# Reading a nanobody's interface with a DJ-1/PfpI family protein

The target, a DJ-1/PfpI family protein from Pseudomonadota: MSPPRPHQVVAIAYDRLCTFEFGCVTELFALERPELGVDWYRFAVCAIEPGPLRAAGGITVSAPHKLAMLDRADTIIIPGWRDPDELPPAALLKKLRAAYARGARLCSIC

The starting binder, a 114-residue nanobody: DVQLQESGGGLVQAGGSLRLSCAASGSISSFDLMGWWRQAPGKEREFVARIDSFGDTFLADSVKGRFTISIDSAENTLALQMNRLKPEDTAVYYCFARGLLEYWGQGTQVTVSS

Backbone model:
């Protein structure tokens, strides 16, 4: 459905961030695309851990929003995951289950 | 409902050491992340250190090499060993824990005199 207000995309950022996958999401959704005419997406990033997030190359990043931003998302993107043998934090899973129940789209990038 | 209680703060001379402890009313194994933040007067609360359920630790650059974070499973406590303390380490230190919810302690004062 093309809603009357812009579609809210929220990407999660996490400690030991998969920088390539996260970069792909920002290239697709965060950059302005004036050649497309109408901006159908709003983009935000939420951090799932408090404090600085480690990323490749020894950099650290931070995000302006916290887990509560997921309550406002129409699409949630999980850009990779730091360890395939690690379960996501319970607080994140609770938010993802609630988002699924309300009809939000859940997407991942491998 | 989980409660966190810090202890071990106090007054210490520069170059000294303190060990902070944080006791949880529930099992510490129920958390996927624990850590320490601090707040000096007139400043924002700042990250000091964290430890996850796999034992991975991360410390702020300002305390790296001087502070050590650890979990004592037998005592059900989180600890922060603070060595070579400096006056700029003076702050209220807060324990943090995350499981299904996020919990903060009441804080313990650390004062480092020159």
């Amino acid at each position: 459905m093309s809603p009357p207000r812009p579609h809210q995309v929220v990407a999660i950022a996490y400690d030991r961030l998969c920088t390539f996958e996260f970069g792909c999401v920002t290239e697709l959704f965060a950059l302005e695309r004036p050649e497309l005419g109408v901006d159908w997406y709003r983009f935000a990033v939420c951090a799932i851990e408090p404090g600085p997030l480690r990323a490749a190359g020894g950099i650290t990043v931070s995000a302006p929003h916290k887990l509560a931003m997921l309550d406002r998302a129409d699409t949630i993107i999980i850009p990779g995951w730091r360890d395939p043998d690690e379960l996501p934090p319970a607080a994140l899973l609770k938010k993802l289950r609630a988002a699924y129940a309300r009809g939000a789209r859940l997407c991942s990038i491998c | 409902d989980v409660q966190l209680q810090e202890s071990g703060g106090g007054l210490v001379q520069a170059g000294g050491s303190l060990r902070l402890s944080c006791a949880a009313s529930g099992s510490i194994s129920s958390f996927d992340l624990m850590g320490w933040w601090r707040q000096a007067p007139g400043k924002e609360r700042e990250f000091v250190a964290r430890i996850d359920s796999f034992g991975d630790t991360f410390l702020a650059d300002s305390v790296k090499g001087r502070f050590t974070i650890s979990i004592d499973s037998a005592e059900n406590t989180l600890a922060l060993q603070m060595n070579r303390l400096k006056p700029e380490d003076t702050a209220v230190y807060y324990c943090f824990a995350r499981g299904l919810l996020e919990y903060w302690g009441q804080g313990t004062q650390v004062t480092v005199s020159s």

The site consists mostly of target loops. Pro50, Pro52 and Pro89 offer nonpolar surfaces among the charges of Asp15, Arg16, Glu49, Arg54 and Glu86, while Ala90 and Ala91 lie in a helix. Numbering runs sequentially along each chain, without an antibody scheme.

Every structure and effect described here is computed rather than measured. Each trial mutates the incumbent, the best design so far.

## The binder's loops and the target's prolines

Trial 1. How does D32S in CDR1, with G99K in CDR3, rate as a modification?

Result: Most likely harmful to predicted binding. Binder Asp32 originally rests on target Pro89, and Gly99 grazes the target's Ala90 and Ala91. The variant cannot be placed reliably, and neither mutation can be blamed alone. Both are dropped.

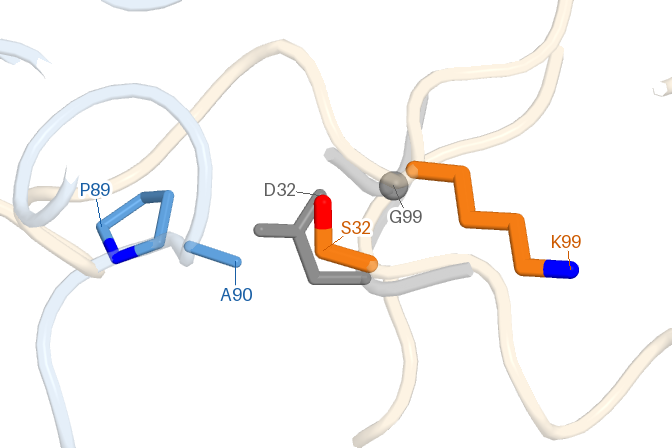
D32S and G99K overlaid on the incumbent's pose near target Pro89 and Ala90, with old side chains gray, new ones orange and target residues blue. Each close-up shows one of several predicted models, with close polar atoms joined by dashes; the discussion ignores those that don't recur across predictions.

Trial 2. How does the L33N, F96Y variant compare with the incumbent?

Result: It is predicted to bind more weakly. Binder Leu33 and Phe96 both lie against target Pro50, with the leucine also meeting target Glu49. Added polar groups may suit the proline ring poorly, though no dependable pose emerges to show this.

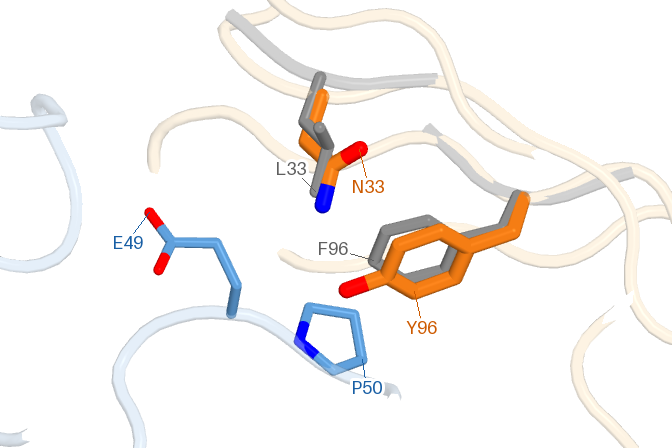
L33N and F96Y overlaid near target Glu49 and Pro50.

Trial 3. Would you expect F58M in CDR2 to loosen the binder's hold?

Result: Yes, the modelled hold loosens. Binder Phe58 sits against target Pro52 and Arg54. Flexible methionine may be a poor substitute for that flat ring, but its placement is uncertain.

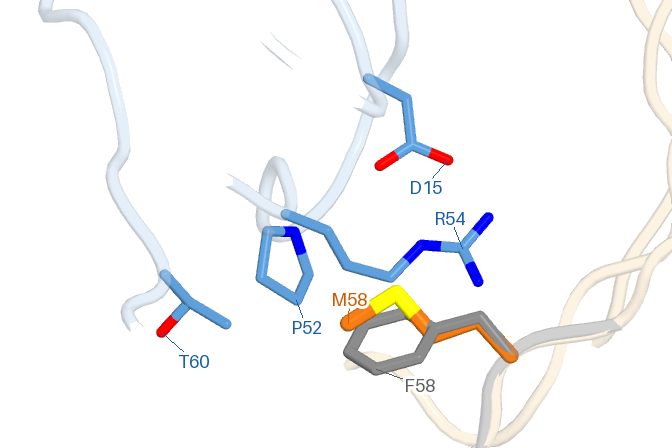
F58M overlaid near target Asp15, Pro52, Arg54 and Thr60.

Trial 4. Is F58W something you would regret ordering?

Result: Probably, as predicted binding gets worse. Tryptophan is still aromatic, but may be too bulky for phenylalanine's place against target Pro52 and Arg54. Its own contacts are unresolved.

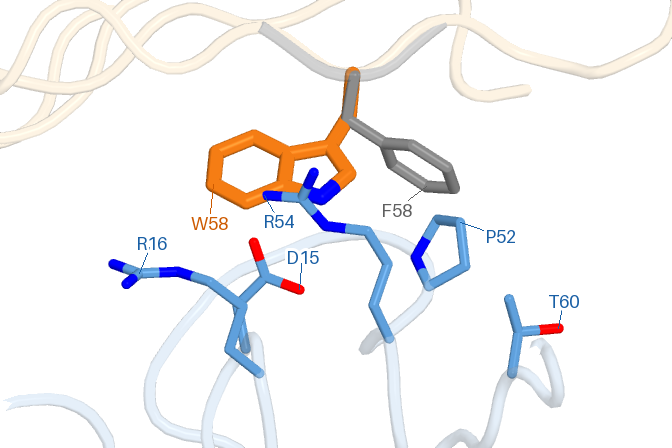
F58W overlaid near target Pro52, Arg54 and their neighbours.

Trial 5. How would you characterise the outcome of D32P with R98Q?

Result: Predicted binding is impaired. Binder Arg98, in CDR3, forms a salt bridge with target Glu49, hydrogen-bonds to the target's Ile48 backbone and joins binder Asp32 against target Pro89. Glutamine removes a charge and proline constrains CDR1. Either could matter, and the variant has no trustworthy pose. The starting design remains the incumbent.

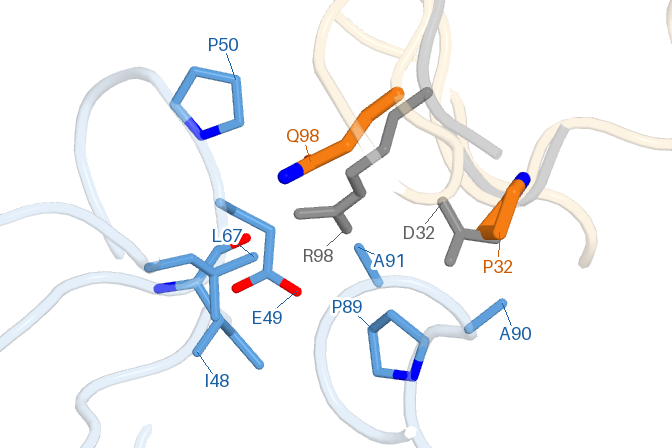
R98Q and D32P overlaid near target Ile48, Glu49, Pro89 and Ala90.

## CDR2, CDR3 and the target's charged loops

Trial 6. Is F54Y with R98L an upgrade or a downgrade?

Result: A large predicted upgrade, and the new incumbent. In CDR2, Tyr54 keeps phenylalanine's packing against target Glu86 and adds a hydrogen bond to the target's Leu87 backbone. Binder Leu98 gives up arginine's polar contacts and only brushes target Ile48, Pro89 and Ala91.

Elsewhere, binder Glu102 gains a salt bridge with target Lys66, while binder Leu33 leaves target Pro50. The new hydroxyl, a resettled CDR3 or both could explain the gain, since the mutations arrive together.

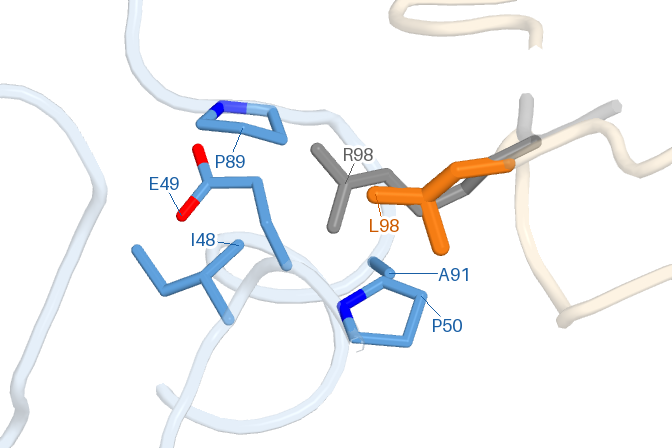
R98L beside target Ile48, Glu49, Pro50, Pro89 and Ala91.

Trial 7. How does F58M rate on this incumbent?

Result: Most likely harmful, by the prediction. This time methionine is placed against target Pro52 and Arg54, the same partners as phenylalanine. The partners alone do not explain the loss, but a rigid ring may cover them better.

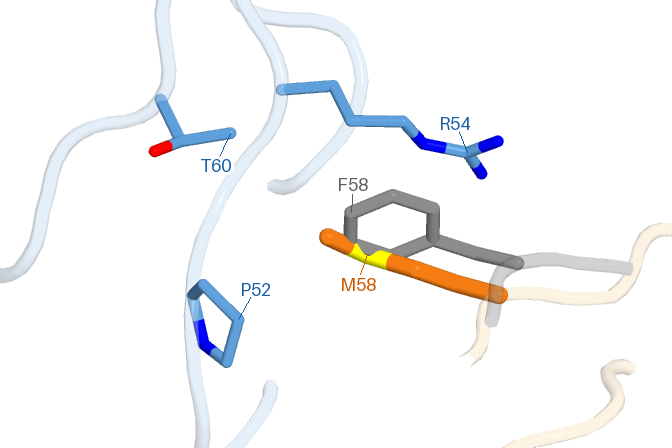
F58M beside target Pro52, Arg54 and Thr60.

Trial 8. How does the F58A, L100R variant bind relative to the incumbent?

Result: Far more weakly, as computed, and without a reliable pose. Alanine removes the ring that covers target Pro52 and Arg54. Arginine puts a charge in CDR3 where leucine meets target Ala90. Both plausibly cost packing, in unknown shares.

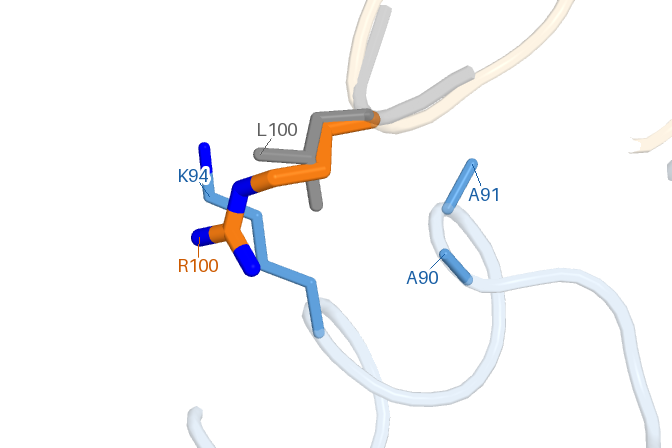
L100R overlaid near target Ala90, Ala91 and Lys94.

Trial 9. Would you expect D56P to loosen the hold?

Result: Yes, the predicted hold loosens greatly. Binder Asp56, in CDR2, pairs with target Arg54 despite the nearby negative charge of target Asp15. Proline cannot make that salt bridge and may also distort the loop, although the variant's position is too uncertain to tell.

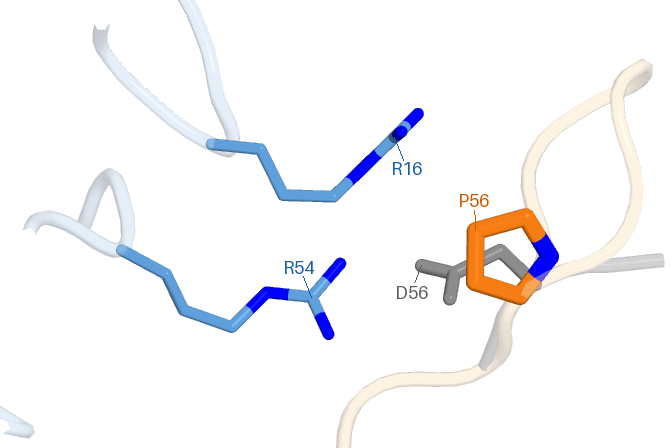
D56P overlaid near target Arg16 and Arg54.

Trial 10. Would you regret ordering D52S, also in CDR2?

Result: No, predicted binding improves, and this variant becomes the incumbent. Binder Asp52 forms a salt bridge with target Arg16 but also sits near target Glu86. Serine makes no consistent contact, so relief of repulsion is a plausible reason. In the new incumbent, binder Asp56 pairs with target Arg16 as well as Arg54, which may offset the lost bridge.

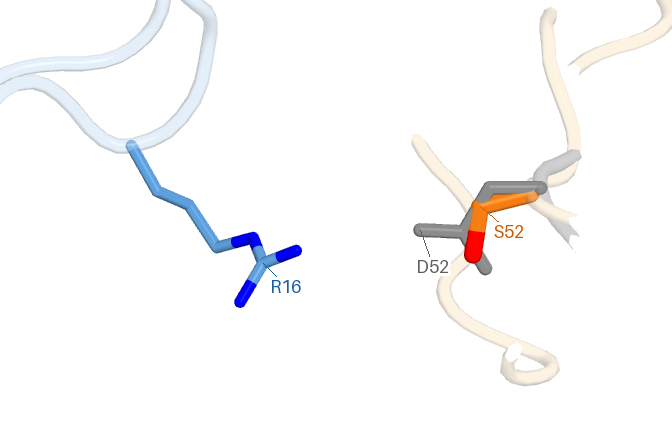
D52S beside target Arg16.

Trial 11. How would you characterise D56Q with E102Y?

Result: Modelled binding is impaired. Binder Gln56 leans on target Arg16 but forms neither of aspartate's salt bridges. In CDR3, Tyr102 trades the bridge to target Lys66 for hydrogen bonds to the target's Ile48 and His65 backbones and packing against its His65 and Leu67. The new contacts apparently fail to repay the lost charge pairs.

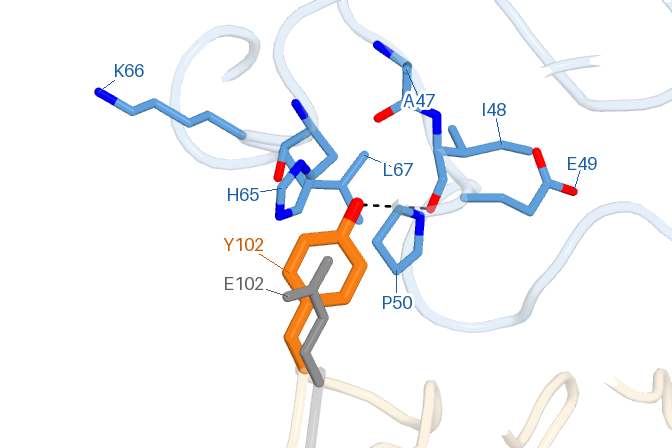
E102Y beside target Ile48, His65, Lys66 and Leu67.

## The target helix at Ala90 and Ala91

Trial 12. Is D32L an upgrade or a downgrade?

Result: A large predicted downgrade. In the incumbent, binder Asp32 both rests on target Pro89 and hydrogen-bonds to the target's Ala90 backbone. Leucine's side chain cannot hydrogen-bond, which suggests that polarity matters here, though the variant yields no credible pose.

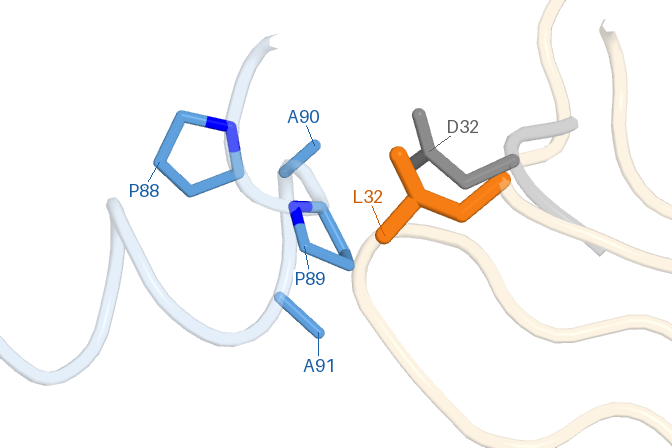
D32L overlaid near target Pro88, Pro89, Ala90 and Ala91.

Trial 13. How would you rate G99V?

Result: Most likely very harmful to predicted binding. Binder Gly99 makes a backbone-to-backbone hydrogen bond with target Ala91, whereas valine merely skims target Ala90 and Ala91. A branched side chain probably prevents the close approach that glycine allows. New packing of binder Asp32 on target Ala90, and binder Glu102 on target Pro50, does not compensate.

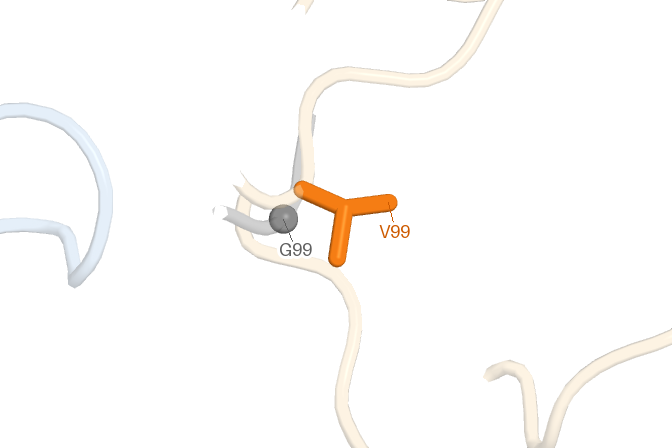
G99V, with no target residue close enough to be drawn.

## CDR3 around target Pro50, and CDR2 around target Glu86

Trial 14. How does the D56W, F96I variant compare with the incumbent?

Result: It is expected to bind more weakly. Binder Trp56 lies against target Arg16 and hydrogen-bonds to target Glu86, but both salt bridges disappear. Binder Ile96 scarcely reaches target Pro50, which binder Glu102 now contacts. The lost charge, the lost phenyl ring or both may be responsible.

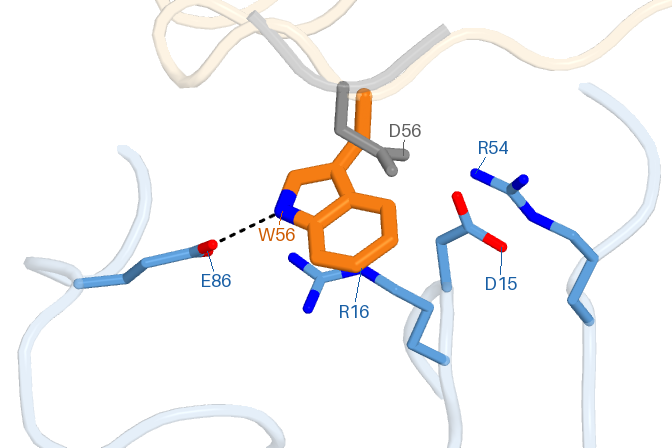
D56W beside target Asp15, Arg16, Arg54 and Glu86.

Trial 15. Would you expect F96L with L101M to loosen the hold?

Result: No, the predicted hold is about the same, and the incumbent stays. Binder Leu96 preserves the packing against target Pro50, joined by binder Glu102, so a ring seems dispensable here. Binder Met101 loses leucine's faint contact with target Lys94. The bond from binder Gly99 to target Ala91 also goes, suggesting that its loss alone does not explain G99V.

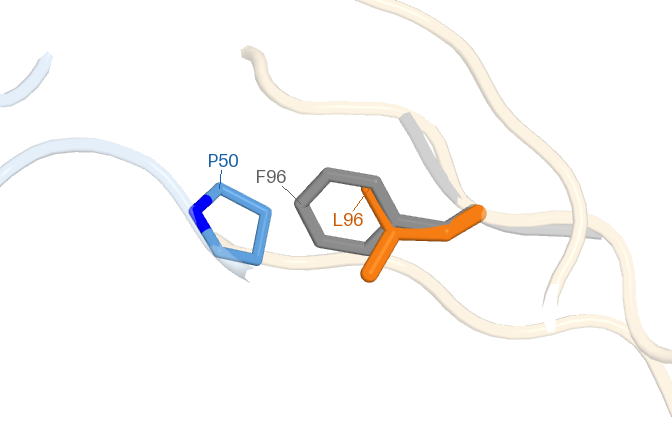
F96L beside target Pro50.

Trial 16. Is Y54F with L98V an order you would regret?

Result: Probably, because computed binding worsens. Binder Phe54 still meets target Glu86 but cannot bond to the target's Leu87 backbone. Binder Val98 settles against target Pro50, and binder Gly99 loses its bond to target Ala91. This fits a useful role for the tyrosine hydroxyl, but position 98 again changes alongside it.

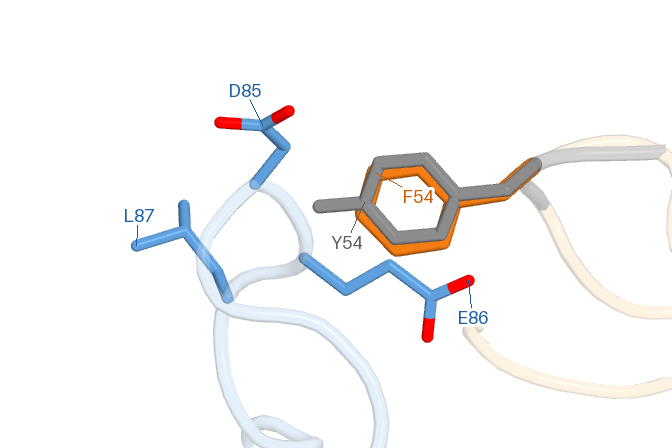
Y54F beside target Asp85, Glu86 and Leu87.

## The whole interface

The best design carries D52S, F54Y and R98L. It has a confidently modelled interface and is predicted to bind far better than the start.

Its sequence: DVQLQESGGGLVQAGGSLRLSCAASGSISSFDLMGWWRQAPGKEREFVARISSYGDTFLADSVKGRFTISIDSAENTLALQMNRLKPEDTAVYYCFALGLLEYWGQGTQVTVSS

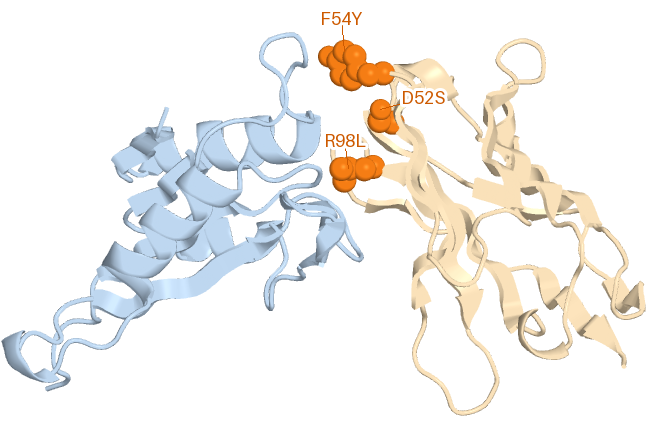
The final complex, with the target pale blue, the binder pale orange and the D52S, F54Y and R98L side chains as orange spheres.

What does this target want from a binder? The predictions favor nonpolar cover for target Pro50 and Pro52, supplied by binder Phe58 and Phe96 and the untested framework residues Trp37 and Phe47. Position 58 prefers phenylalanine to methionine or tryptophan, while 96 appears to tolerate leucine.

They also favor selectively placed acids on the binder: Asp56 facing target Arg16 and Arg54, Asp32 at the target's Ala90 backbone, and probably Glu102 facing target Lys66. Binder position 52, near target Glu86, does better with neutral serine. Binder Tyr54 and Leu98 are favored as a pair, and position 99 is best left as glycine.

The clearest things to avoid, by these predictions, are leucine at binder position 32, proline at 56, valine at 99, and alanine at 58 combined with arginine at 100.